Designing a nanobody against an ABM domain-containing protein

The target is an ABM domain-containing protein from Erysipelotrichales.

Target sequence: MYIVLVKNKVNQSKKTEYMRDSQLFAEEMKEVAGCKDTYVLTSADYEDVIVNVEVWESKYVYEQYDGHVFLKYKEKLKSNFISNTIETYTL

Starting nanobody, numbered sequentially rather than by an antibody scheme: DVQLVESGGGSVQAGGSLRLSCAASGKAASSYIMGWFRQAPGKEREGVAAGNRYSGSTYYADSVKGRFTVSLDNAENTVYLQMNSLKPEDTALYYCAASDHLYSFWDPRNENIYWGQGTQVTVSS

Computed backbone of the complex, before any changes:
Amino acid sequence: MYIVLVKNKVNQSKKTEYMRDSQLFAEEMKEVAGCKDTYVLTSADYEDVIVNVEVWESKYVYEQYDGHVFLKYKEKLKSNFISNTIETYTL
Amino acid sequence: DVQLVESGGGSVQAGGSLRLSCAASGKAASSYIMGWFRQAPGKEREGVAAGNRYSGSTYYADSVKGRFTVSLDNAENTVYLQMNSLKPEDTALYYCAASDHLYSFWDPRNENIYWGQGTQVTVSS
């Protein structure tokens, strides 16, 4: 399994809106072939950090994904965050 | 040891064409998403076009669809941008970019993007 974490630093004033849009994005991602599960996490240590987690069957399947759900939501999500980084793990 | 080297920028009149190229080396050469951003004076850097080296999928900003074509030469680790029907509003510094993730490619605030130095495109009326 291939796990993708998108760590987002968000504007505090936009956090509620960002959480709502992230949950809608994550729910729709569960319908993408090869995406096994998703989570939206709030950081226990930092008020302005939200993490989108995607669990994929494999790195290959993730790399073949055409991004159609992401492209649908990207403008809403990016209007409300400051920066992000991506980390990946294998299970 | 990340390296992206752009070429092909220049000046043309409106309606003209230019072809940009960008060769990747080091870690950027193994990135599966390659493409182009641009930044006009006083504006934020924006995504223009990208290609997925594995799936062959291509992506375009709405403002350039039908005029610009991104293509990839995987053997040479090179991405191209064919720019046709150029308009004055296409004037910008064009950056080659590479990433291991589609999610980073449309937002220049992502920390995982490898950047080239940029090549100037100027389109005069």

All structures here are computed, and every statement about binding is a prediction from a modelled interface, not a measurement.

Trial 1. If P108G+N110S is applied to the starting nanobody, predicted binding goes up. Both positions are in CDR3. Residue 108 has no lasting target contact before or after, and Ser110 hydrogen-bonds to target Asn84 just as Asn110 does. Elsewhere, binder Leu102, Tyr103 and Arg109 gain contact with target Phe70, Val6 and Ile82 respectively, while Asp107 and Glu111 lose some packing. A more flexible loop may settle better, but neither change is tested alone. This variant becomes the template.

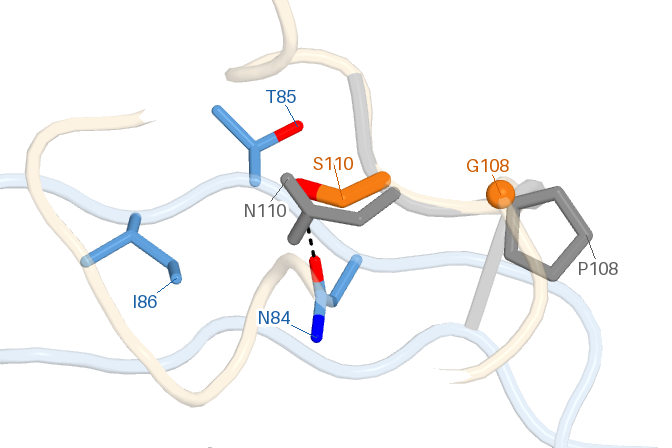
P108G+N110S near target Asn84, Thr85 and Ile86, with old side chains in gray, new ones in orange and target residues in blue. The close-ups each come from a single predicted structure, whose polar contacts are dashed; a bond that most other predictions lack is treated as absent in the text.

Trial 2. Introduced into the template, S55Y+S110N is a large setback for predicted binding. Ser55 in CDR2 rests against target Gln64 and Ser110 bonds to target Asn84, but the variant has no reliable docked arrangement. Since the starting design accommodates Asn110, the bulky Tyr55 is the likelier suspect.

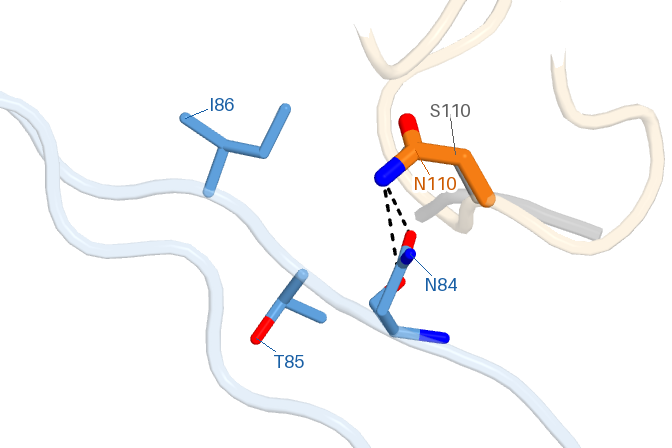
S110N beside target Asn84, Thr85 and Ile86.

Trial 3. Here is the call for D107E+S110E: predicted binding is sharply down. In the template, Asp107 lies against target Lys78 and Ser110 bonds to target Asn84. The variant cannot be placed with confidence. Both side chains grow and one adds a negative charge, so crowding or an unpaired carboxylate could be responsible.

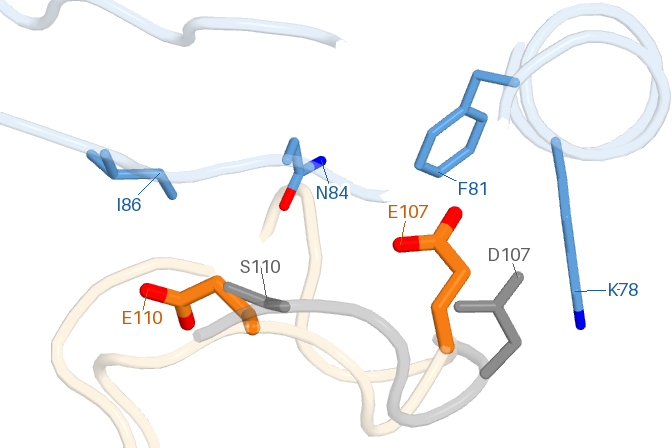
D107E+S110E with target Lys78, Phe81, Asn84 and Ile86.

Trial 4. Variant D100G+L102E has much lower predicted affinity than the template, and its position on the target is uncertain. Asp100 in CDR3 only grazes target Tyr62, whereas Leu102 sits against target Gly67 and Phe70. A carboxylate is a poor match for that nonpolar patch, though glycine at 100 could also loosen the loop.

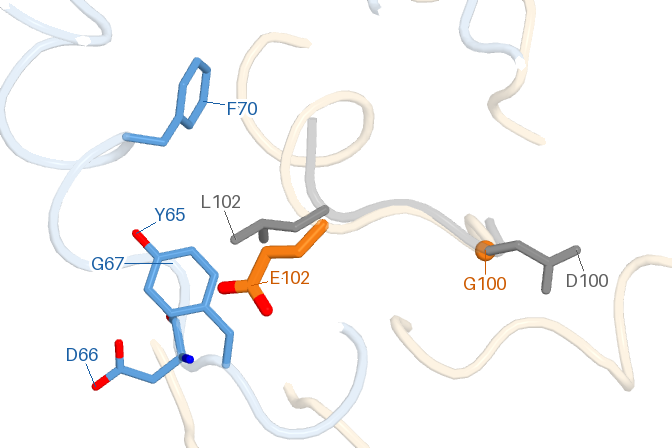
D100G+L102E near target Tyr65, Asp66, Gly67 and Phe70.

Trial 5. With L102A+N112E applied, predicted binding falls steeply, and no dependable complex emerges. Alanine removes most of the side chain that meets target Gly67 and Phe70. Glutamate replaces a CDR3 asparagine that both leans on target Ile86 and hydrogen-bonds to its backbone. Either loss could matter.

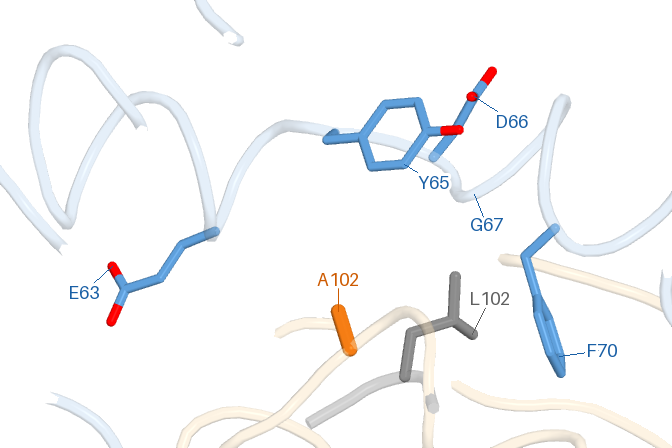
L102A near target Tyr65, Asp66, Gly67 and Phe70.

Trial 6. Introducing S110Y+E111W is a major setback for modelled binding. In the template, Ser110 bonds to target Asn84, while Glu111 pairs backbone to backbone with that residue and bonds to target Thr85. The variant docks unconvincingly, perhaps because large aromatics do not fit where CDR3 runs so close to the target strand.

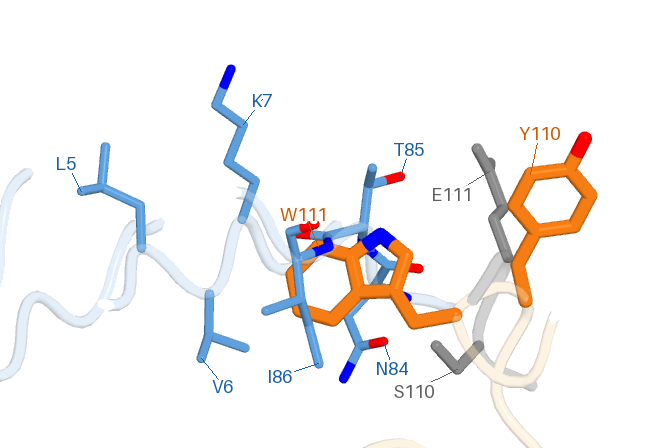
S110Y+E111W, laid onto the earlier design's pose, near target Val6, Asn84, Thr85 and Ile86.

Trial 7. The call for L102R is that predicted binding is far down. Arginine gives up leucine's contacts with target Gly67 and Phe70, instead lying against target Tyr62 and Tyr65 and bonding to their backbones. Binder His101 also loses its hydrogen bond to target Tyr62. This single change suggests that new polar bonds cannot make up for displacing the hydrophobic side chain and disturbing its neighbour.

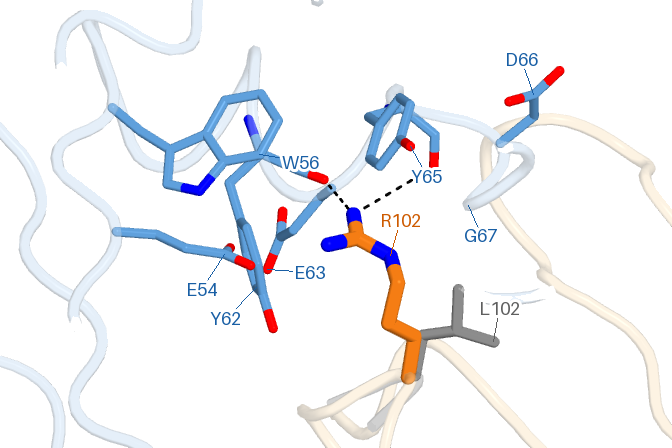
L102R among target Tyr62, Glu63, Tyr65, Asp66 and Gly67.

Trial 8. For variant R109K+S110A, expected affinity is lower than the template's. Arg109 bonds to the backbones of target Lys78 and Phe81 and contacts target Phe81 and Ile82, but lysine only brushes that stretch. Ala110 has no hydroxyl and loses the bond to target Asn84. Both positions lose hydrogen bonds, so the blame cannot be divided.

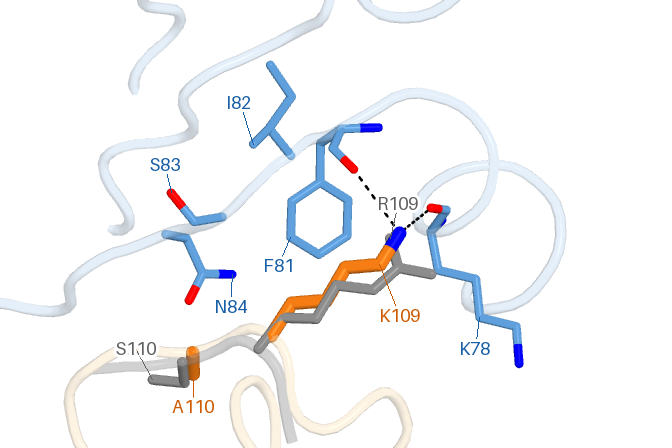
R109K+S110A along target Lys78, Phe81, Ile82, Ser83 and Asn84.

Trial 9. If Y54D+L102S is applied, predicted binding goes down a long way. Asp54 in CDR2 still touches target Glu63, as the tyrosine does, but now puts like charges close together. Ser102 loses leucine's contact with target Phe70 and merely skims target Tyr65, Asp66 and Gly67. Repulsion and lost hydrophobic packing are both plausible causes.

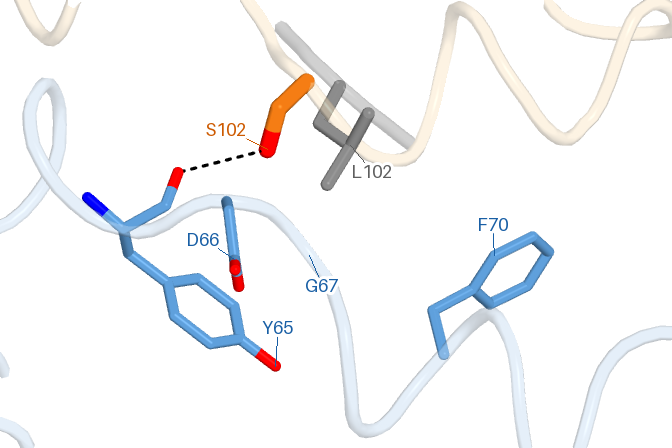
L102S near target Tyr65, Asp66, Gly67 and Phe70.

Trial 10. Introduced into the template, Y54R is an improvement for predicted binding. Arginine keeps the contact with target Glu63, adds a salt bridge to it, and uses its own backbone to bond to target Gln64. Binder Trp106 and Asp107 also pick up target Leu71 and Phe81 respectively. A long, positive side chain appears to suit this acidic spot, consistent with the poor showing of the Asp54 variant. Y54R joins the template.

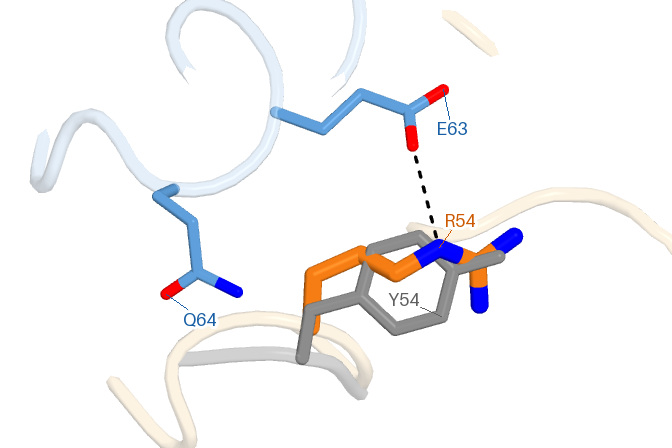
Y54R beside target Glu63 and Gln64.

Trial 11. Here is the call for Y32R: predicted binding is about flat. Tyr32 in CDR1 touches target Glu63. Arginine contacts both Tyr62 and Glu63 of the target and bonds to their backbones, without forming a salt bridge. However, binder Asn52 loses its own bond to that Glu63 backbone, so gains and losses may cancel. The template keeps Tyr32.

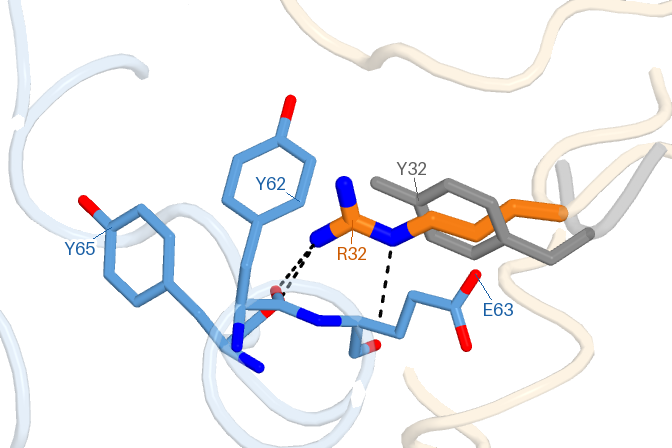
Y32R near target Tyr62, Glu63 and Tyr65.

Trial 12. Variant L102A+D107L comes out below the template in predicted affinity. Leu102, which in this template rests on target Tyr65, shrinks to an alanine that hardly reaches target Tyr62. Leu107 keeps the aspartate's contacts with target Lys78 and Phe81 and adds target Phe70. Yet binder Tyr103 loses its bonds to target Glu54 and Asn84, and Arg109 loses its backbone pairing with the latter. The added nonpolar contact apparently does not compensate.

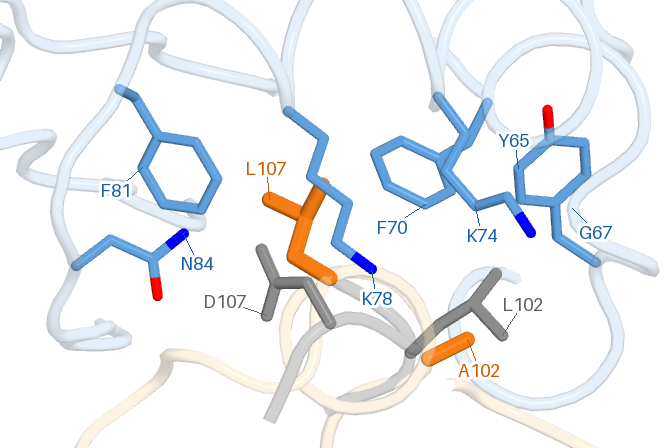
L102A+D107L with target Tyr65, Gly67, Phe70, Lys78 and Phe81.

Trial 13. Apply S110P+N112F and predicted binding drops heavily, with no trustworthy placement on the target. Ser110 and Asn112 hydrogen-bond to target Asn84 and the backbone of target Ile86 respectively. Neither new side chain can do that, and proline also constrains the backbone, so the pair may undo the fit of CDR3 along this strand.

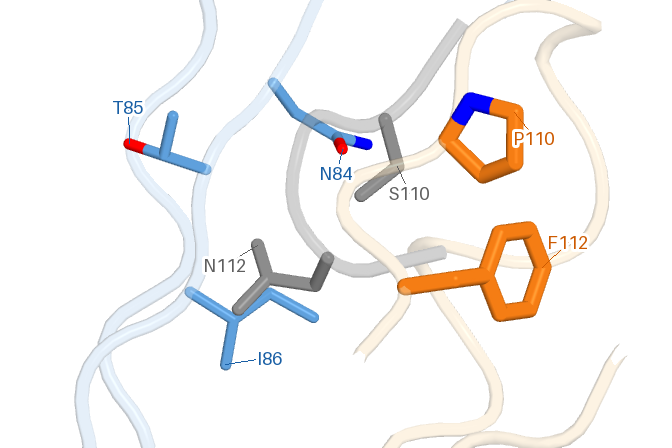
S110P+N112F along target Asn84, Thr85 and Ile86.

Trial 14. Introduced together, N52E+Y103I are a severe setback for predicted binding, and the docking becomes unreliable. Tyr103 nestles among target Val6, Phe25, Tyr65 and Phe70 while bonding to target Glu54, and isoleucine has neither its reach nor its hydroxyl. In CDR2, Glu52 replaces an asparagine bonded to the backbone of target Glu63, bringing negative charge near an acid. Either could be at fault.

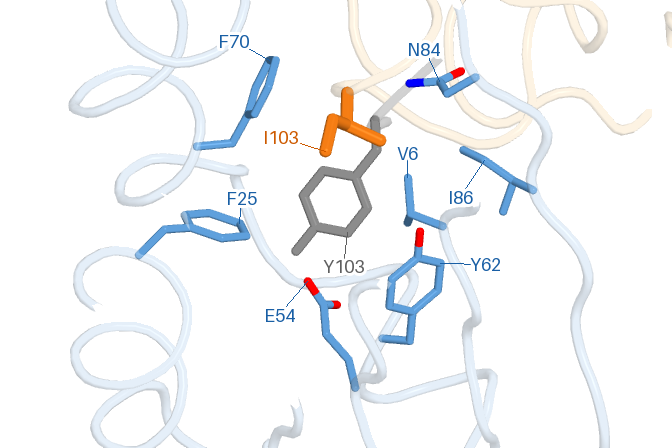
Y103I among target Val6, Phe25, Glu54, Tyr62 and Phe70.

Trial 15. The call for Y32N+R109E is that predicted binding is up. Asn32 touches target Glu63 as the tyrosine does. Glu109 retains the backbone pairing with target Asn84 but gives up arginine's contacts with target Lys78, Phe81 and Ile82. Binder His101 gains packing against target Tyr62, while the Arg54 salt bridge and the Asn52 hydrogen bond to target Glu63 both disappear. These contacts do not explain the gain, and neither change is isolated. Both enter the template.

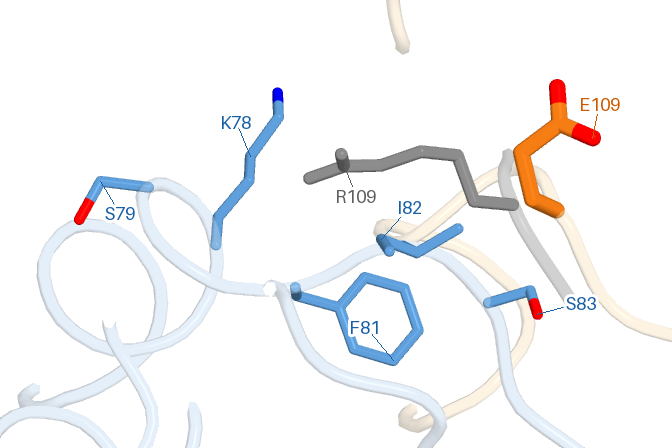
R109E near target Lys78, Ser79, Phe81 and Ile82.

Trial 16. Variant Y103K has lower predicted affinity than the template. Lysine swaps the hydrogen bond to target Glu54 for a salt bridge and still contacts target Phe25 and Phe70. It loses target Val6 and the backbone bond to target Asn84. The charge suits the acid, but a thin chain probably fills this pocket less well than a ring.

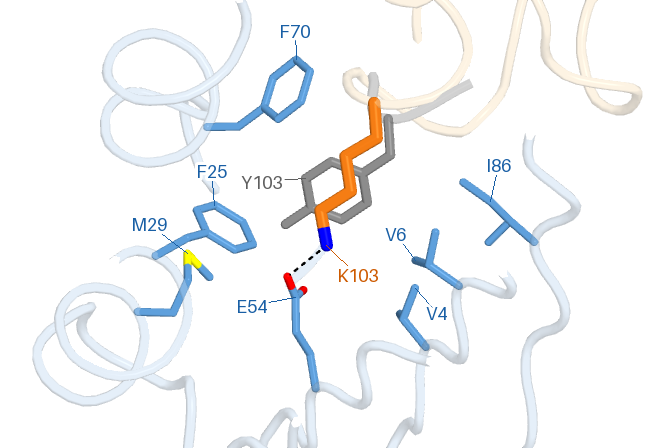
Y103K among target Val6, Phe25, Met29, Glu54 and Phe70.

Trial 17. If H101N is applied, modelled binding goes down sharply. Asparagine at this CDR3 position preserves the hydrogen bond to target Tyr62 and the contact with target Ile86, but lacks histidine's packing against the Tyr62 side of the site. Binder Arg54 also loses its backbone bond to target Gln64. The imidazole's shape seems to matter beyond its hydrogen bond, although the visible losses are modest for so large a drop.

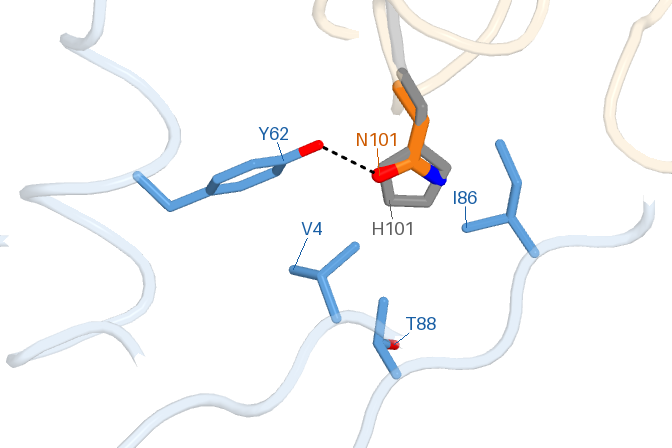
H101N with target Val4, Tyr62, Ile86 and Thr88.

Trial 18. Introduced into the template, H101N+E109R is a large setback for expected binding. Asn101 again bonds to target Tyr62 without packing against it. Arg109 regains target Phe81 and Ile82 but loses the backbone pairing with target Asn84. H101N is very costly alone, so this shows only that arginine does not rescue it.

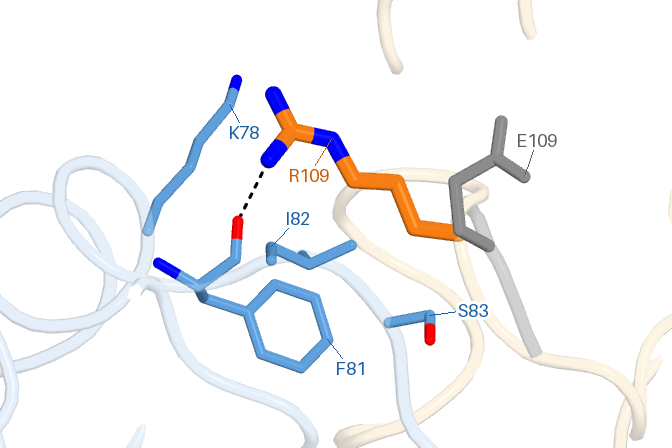
E109R near target Lys78, Phe81, Ile82 and Ser83.

Trial 19. Here is the call for Y103F: predicted binding is far down. Phenylalanine keeps the contacts with target Val6, Phe25 and Phe70, but loses target Glu54 and the backbone bond to target Asn84. The Arg54 backbone bond to target Gln64 goes too. Only a hydroxyl is removed, which suggests that the pocket's acid needs a polar partner. That would also explain why lysine costs less.

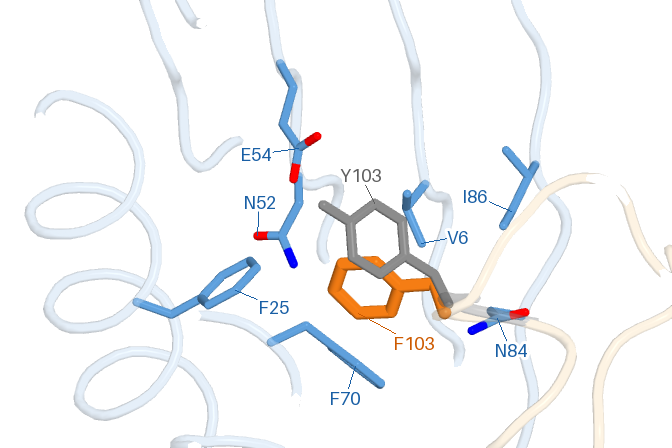
Y103F among target Val6, Phe25, Glu54, Phe70 and Asn84.

The best design is the template from trial 15, carrying Y32N+Y54R+P108G+R109E+N110S. Its modelled interface is confident, and its predicted binding is far better than that of the starting nanobody.

Final sequence: DVQLVESGGGSVQAGGSLRLSCAASGKAASSNIMGWFRQAPGKEREGVAAGNRRSGSTYYADSVKGRFTVSLDNAENTVYLQMNSLKPEDTALYYCAASDHLYSFWDGESENIYWGQGTQVTVSS

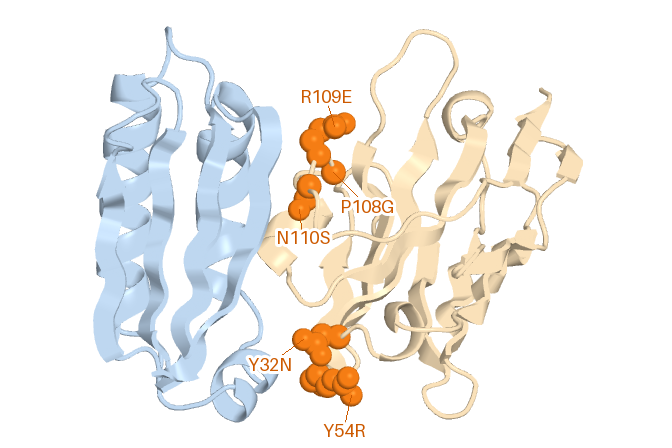
The final complex, with the target in pale blue, the binder in pale orange and side chains that differ from the start as orange spheres.

The predictions favor an interface carried mainly by CDR3. Binder position 103 wants tyrosine, with a ring for target Val6, Phe25 and Phe70 and a hydroxyl for target Glu54. Position 101 prefers histidine to asparagine against target Tyr62 and Ile86. Position 102 does best with hydrophobic leucine near target Gly67, Phe70 and Leu71, since every variant with a small or charged residue there fares worse.

Binder residues 109 to 112 follow the target strand from Asn84 to Ile86, largely through hydrogen bonds involving the backbone. The models favor keeping small, polar Ser110 and Asn112 there, while position 109 can do without arginine's side-chain contacts. Near target Glu63, they favor arginine at binder position 54, although its salt bridge does not persist in the final model, and position 32 is comparatively tolerant.

The changes to avoid are those that strip the hydroxyl from 103, the ring from 101 or the leucine from 102. On the weaker evidence of paired changes, the predictions also discourage extra acids near target Glu63, and bulky residues or proline along the strand-binding end of CDR3.